# Side-chain replacements in an antibody Fv against an Xre/MbcA/ParS-like antitoxin

The target is a gammaproteobacterial protein containing an antitoxin Xre/MbcA/ParS-like toxin-binding domain. The site is largely helical, combining its N-terminal and C-terminal stretches with a short central segment.

Target sequence: MNIRDGLPASRLAEFESTVSRVPAMLNILELRSSGARPAYRQATETLALTLLTFGTPDEARHYLHKRTSRLAGTTPLACIKDSDASCEMVIEDLFRIIEGYVF

Starting Fv: VH: QVQLQQSGAEVKKPGESLKISCKGSGYLFKYFWLGWVRQMPGKGLEWMGIIGLLQSKTRYSPSFQGQVTISADKSISTAYMQWSSLKASDTAMYYCARSMNFSIVRPGRRNDLPFDIWGQGTMVTVSS VL: DIQMTQSPSTLSASVGDRVTITCRASQSTNYYVAWYQQKPGKAPKLLIYQTSKLQSGVPSRFSGSESGTEFTLTISSLQPDDFATYYCQQASGSTITFGQGTKLEIK

Modelled complex:
């Protein structure tokens, strides 16, 4: 999945900037020991989308650590650390949250 | 290339049914929202309704509630608007347009629902 | 229940003029305004989102601002290509509302 194809053009520059800043923000996020490597490229981008969605590191951290029934009782962070497939569940959850604020 | 392609012009009689379509391409269709906007000849833009595609939720303008149905088929990246019984007053240009909340999602933040990509329009003419 | 009242309904101006178009909300809202340009026979085009942010590909002579319930679109130096009808738009709750439009005519 390419997250960029799910974002309006007005948000793409901010998204790319956020992706580049994720490594400096790892203190609020825990990745598997090889997490930011190519095998977990979607993990970095999913973390960037989380930051973009909530707008502050504190609110993003709160979301990432909170258990939710939408993710079968686990945390978004645990999903992101687990696999690219679990990252897609978090990506979809973020878009559902955005939708839920309006609908 | 991001685009919305609408179905062709329609000439109908009062009382007939109609379903028009809007197909999105070049982006992740299900993560955006699609709105429908009416423009009667020589008049301004009127929002009719919008669909959020992840959960297939709709919201209608109070002026159009119960008069049209908005739906989508995500498997073919297509949204629809349909009338069960057209009236002459339905003669208009109909646009679909892509939206999503461009604002940060949290308490105290402003909602921002611009339409950033528009279809070319479907002219519907309803006359006896 | 927010209504958007645009003024003027029609505006005539010369190339090079500074032009302002106003959109007033019927009550104070905590929502952004978007601005659209529509040329005859064509779909509307997004110019401004979040009240003051320029959409990609839109010339920098376009700008947007707000003061209270009043929102403005400004064209700093009018060009022949700017002949069009302009609409404001806001979302209030689940309701999206357009202004009635301003036709900009070039002298």

Numbering runs sequentially along each chain. All structures and binding effects here are computed, not measured. Each candidate is compared with the parent, the best design so far.

## Heavy-chain F102E

F102E is predicted to weaken binding sharply. In CDR-H3, phenylalanine packs against target P8 and makes a backbone hydrogen bond to R11. Glutamate yields no reliable pose, suggesting that this spot suits a nonpolar ring better than a charge.

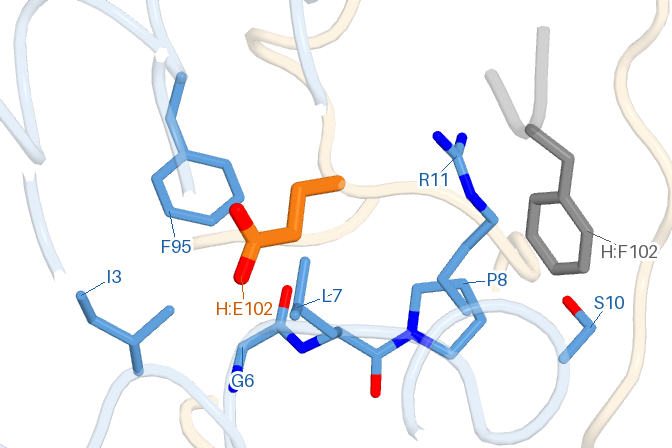
Heavy-chain F102E overlaid on the parent's pose near target P8 and R11, with the old side chain gray, the new one orange and target residues blue. These views use one predicted model apiece and draw its polar contacts as dashes; the text counts only contacts that most of the models share.

## Heavy-chain L54A

L54A is also expected to be a much weaker binder. This CDR-H2 leucine lies against target E92, F95 and R96, with a backbone hydrogen bond to E99. Alanine, which gives no dependable pose, is probably too short to cover that helix face.

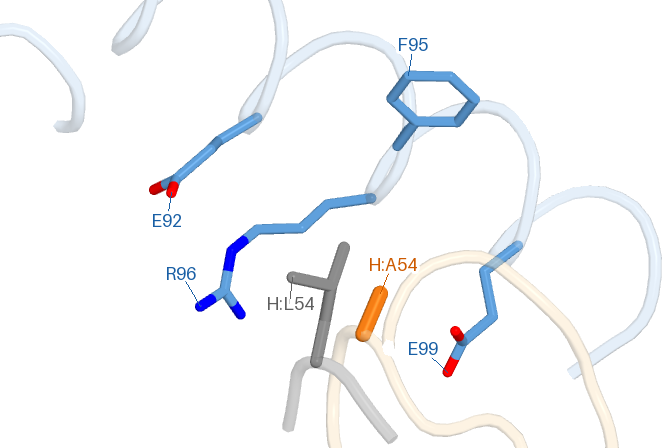
Heavy-chain L54A beside target E92, F95, R96 and E99.

## Heavy-chain Q55L

With Q55L, predicted binding is improved. Leucine gives up glutamine's side-chain hydrogen bond to target E99, keeps the backbone one and adds packing against R96, plausibly along its aliphatic stem. Heavy-chain W33 and L54 gain hydrogen bonds to target E99 and R96, respectively. This candidate becomes the parent.

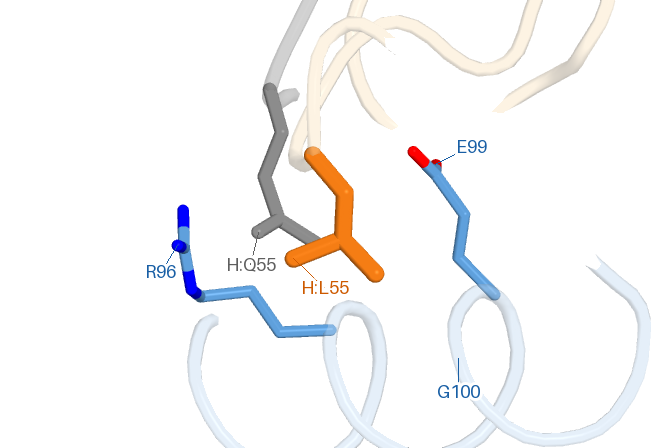
Heavy-chain Q55L with target R96, E99 and G100.

## Heavy-chain S103T

S103T leaves predicted binding essentially unchanged. Serine has no consistent contact, and threonine only grazes target R11 and T53. Despite small gains by its CDR-H3 neighbors, the replacement is not kept.

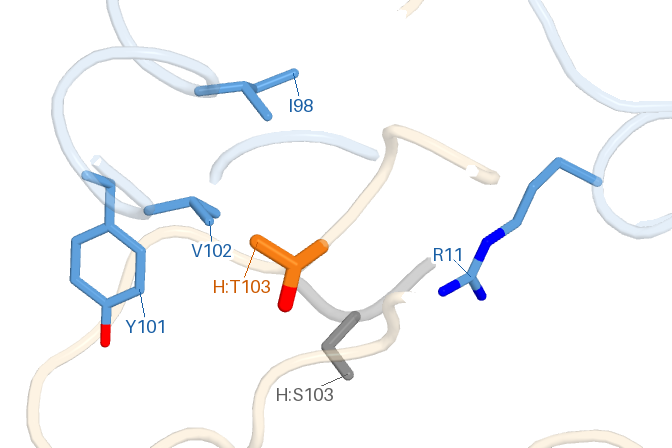
Heavy-chain S103T near target R11, I98, Y101 and V102.

## Heavy-chain S56D, R59M and N111Y

Together, S56D, R59M and N111Y perform like the parent in silico. Position 56 skims target E99 either way. Methionine trades arginine's hydrogen bond to the target F103 backbone for extra packing on V102, while tyrosine touches V102 less than asparagine does. These effects may cancel, and none of the three is retained.

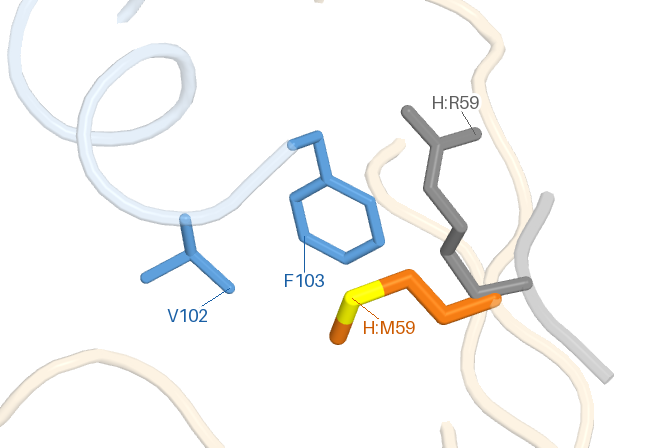
Heavy-chain R59M beside target V102 and F103.

## Heavy-chain L55Y, F102Y and P107I

Combining L55Y, F102Y and P107I is predicted to destabilize the complex severely. The tyrosine at 55 extends packing to target G100, the one at 102 engages target R11 more closely, and isoleucine loses proline's faint touch on target Y101. These contacts do not explain the drop, and no single replacement can be blamed.

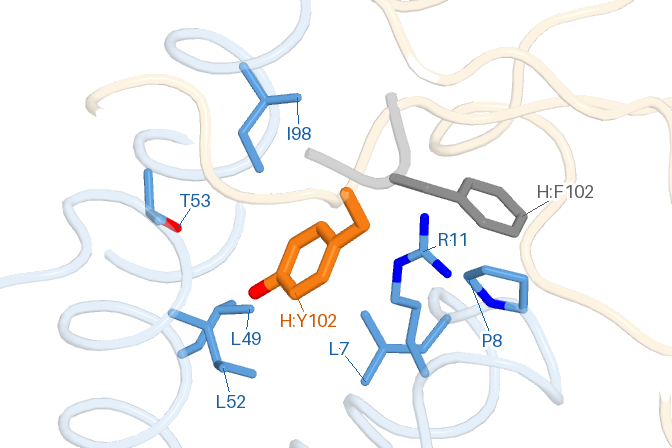
Heavy-chain F102Y among target L7, P8, R11, L49 and I98.

## Heavy-chain R59V

R59V makes no appreciable difference to predicted binding, so the parent stays. Valine still packs against target F103 but cannot hydrogen-bond to its backbone. As the methionine candidate also suggests, that bond seems dispensable.

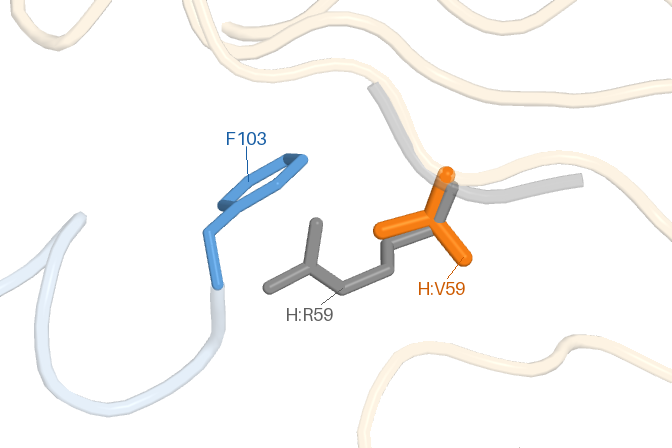
Heavy-chain R59V next to target F103.

## Heavy-chain I104P

I104P outperforms the parent in silico and is carried forward. Isoleucine only brushes target L52 through G55 and Y101, whereas proline settles against G55. Glycine leaves room for a close approach, and proline may also hold CDR-H3 in a suitable shape.

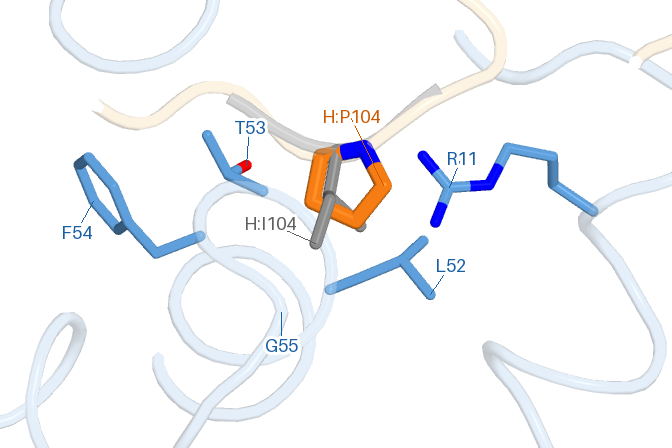
Heavy-chain I104P near target L52, T53, F54 and G55.

## Heavy-chain F32Y

Predicted binding is greatly reduced by F32Y. Both rings pack against target G6, L7 and P8 from CDR-H1, and tyrosine even adds a hydrogen bond to the L7 backbone. The contacts offer no explanation, though burying the hydroxyl may cost more than that bond repays.

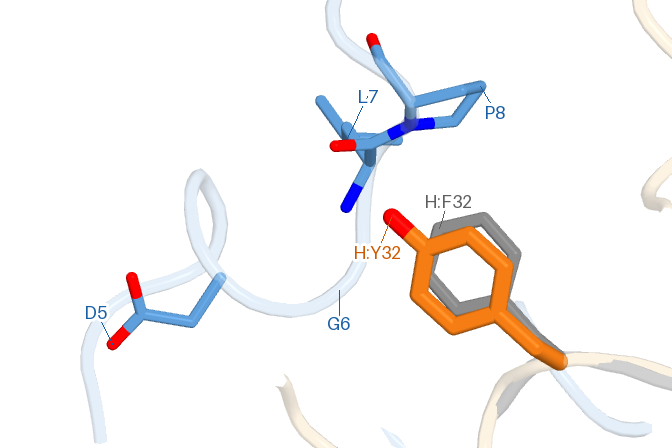
Heavy-chain F32Y against target D5, G6, L7 and P8.

## Heavy-chain G52Q

G52Q underperforms by a wide margin in silico. Glycine hardly meets target E99 and F103, while glutamine hydrogen-bonds to the E99 backbone and packs on F103. However, heavy-chain W33, I50 and L53 lose contacts with target I98, F103 and E99, respectively. Despite gains elsewhere, the added bulk apparently disturbs a close fit.

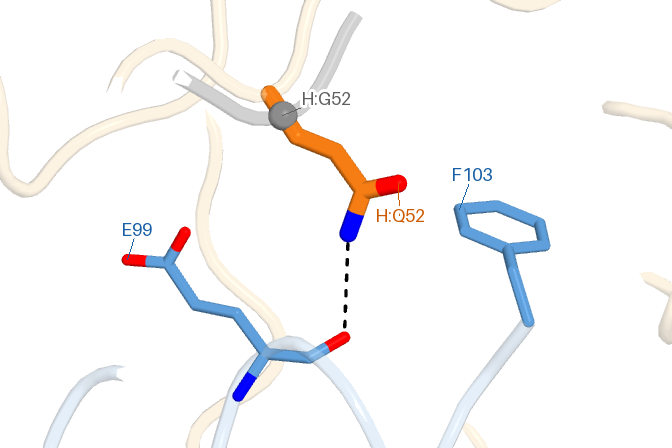
Heavy-chain G52Q beside target E99 and F103.

## Heavy-chain Y27M

Y27M is predicted to weaken binding substantially. Tyrosine merely grazes target D5, and methionine makes no lasting contact. Heavy-chain L28 gains packing on target M1 and I3 but loses its backbone hydrogen bond to D5, and heavy-chain F32 leaves target G6 and L7. The tyrosine probably supports the shape of CDR-H1.

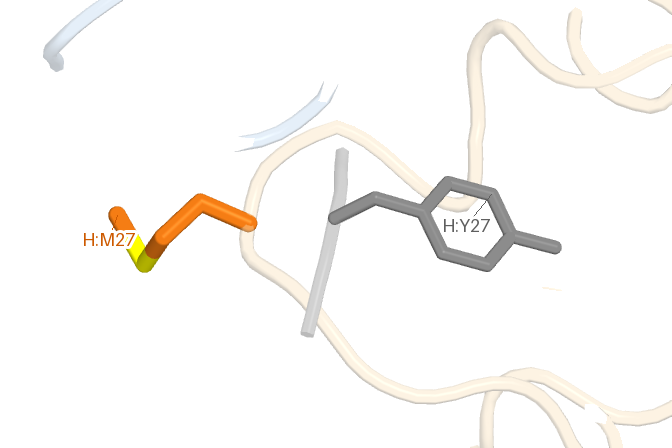
Heavy-chain Y27M, with the parent overlaid on the new pose and no target residue near enough to draw.

## Heavy-chain K57R

For K57R, predicted binding is about the same. Arginine packs against target F103 as lysine does and adds a hydrogen bond to its backbone, with no evident benefit. Lysine stays.

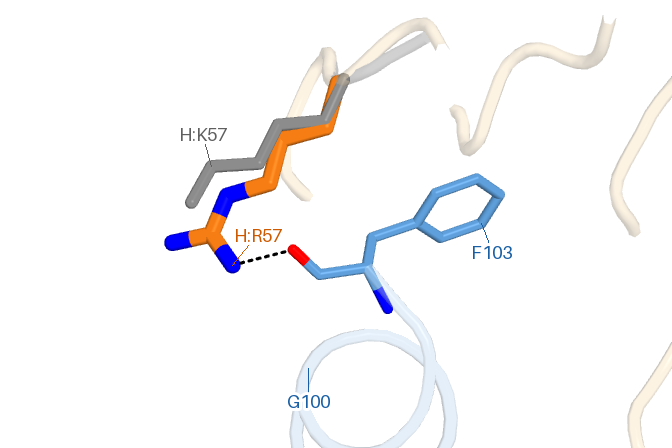
Heavy-chain K57R near target G100 and F103.

## Heavy-chain K30L and Y31S, light-chain Y49M

The candidate carrying heavy-chain K30L and Y31S with light-chain Y49M is expected to be a far weaker binder. In the parent, the lysine forms a salt bridge with target E92, the heavy-chain tyrosine covers target M1, E92 and F95, and the light-chain framework tyrosine rests on target S10. Removing a charge and two rings leaves no credible pose, but their individual costs are unknown.

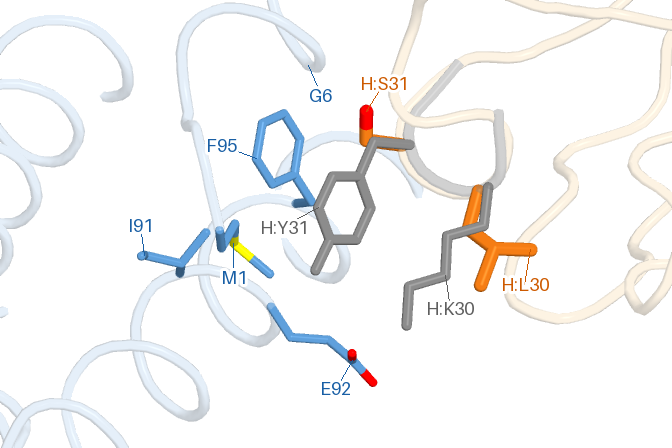
Heavy-chain K30L and Y31S overlaid on the parent's pose near target M1, E92 and F95.

## Heavy-chain W33Y, M100S and S103Y

W33Y, M100S and S103Y are jointly predicted to stabilize the complex, and all three are kept. The tyrosine at 33 retains packing on target E99, V102 and F103, but loses tryptophan's I98 contact and E99 hydrogen bond. Serine at 100 gives up target F95, which heavy-chain F102 now reaches, perhaps using the freed space. The tyrosine at 103 packs on target R11, which serine only brushes, and light-chain S94 gains contact with target V102. Credit belongs to the combination.

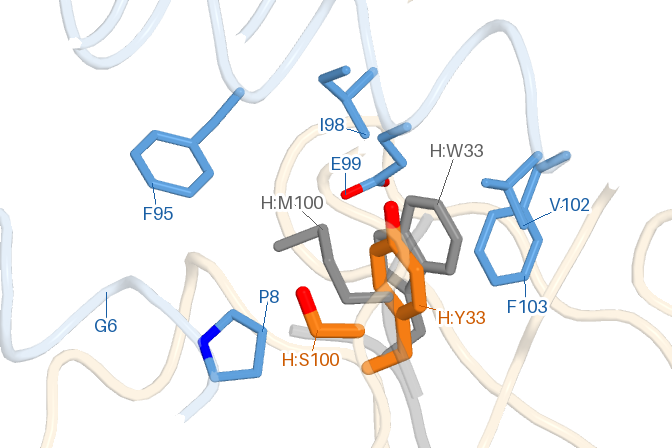
Heavy-chain W33Y and M100S near target P8, F95, I98, E99, V102 and F103.

## Heavy-chain K57T

K57T neither strengthens nor weakens predicted binding noticeably, and is not adopted. Threonine still packs against target F103, so this position seems to need neither length nor positive charge.

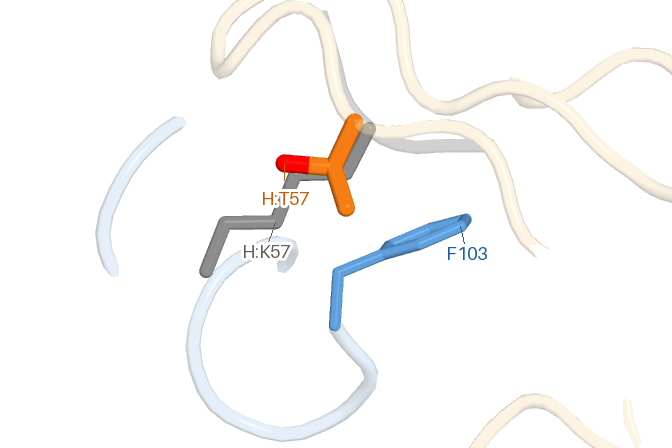
Heavy-chain K57T beside target F103.

## The resulting design and the target's preferences

The best design carries heavy-chain W33Y, Q55L, M100S, S103Y and I104P. It is expected to be a much stronger binder than the starting Fv, and its interface is modelled with confidence.

Final sequence: VH: QVQLQQSGAEVKKPGESLKISCKGSGYLFKYFYLGWVRQMPGKGLEWMGIIGLLLSKTRYSPSFQGQVTISADKSISTAYMQWSSLKASDTAMYYCARSSNFYPVRPGRRNDLPFDIWGQGTMVTVSS VL: DIQMTQSPSTLSASVGDRVTITCRASQSTNYYVAWYQQKPGKAPKLLIYQTSKLQSGVPSRFSGSESGTEFTLTISSLQPDDFATYYCQQASGSTITFGQGTKLEIK

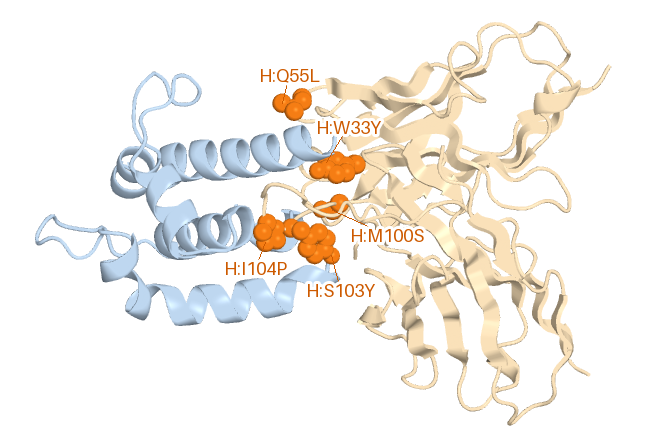
The whole final complex, with the target pale blue, the binder pale orange and side chains differing from the start as orange spheres.

The predictions favor nonpolar packing against the target's C-terminal helix: leucines at heavy-chain 54 and 55 cover target E92, F95, R96 and E99, anchored by backbone hydrogen bonds. They also favor phenylalanine at heavy-chain 32, over target G6 to P8, and at heavy-chain 102, which finally sits among target L7, L49, F95 and I98.

Heavy-chain shape appears to matter too, with tyrosine preferred at 27, glycine at 52 and proline at 104. Heavy-chain Y33, S100 and Y103 are supported only as a set, as is keeping heavy-chain K30 and Y31 with light-chain Y49. Heavy-chain 57 and 59 tolerate varied side chains against target F103.

On the heavy chain, the predictions argue against charge at 102, truncation at 54, bulk at 52 and a hydroxyl on the ring at 32. An extra hydrogen bond alone is a poor reason to expect tighter binding here.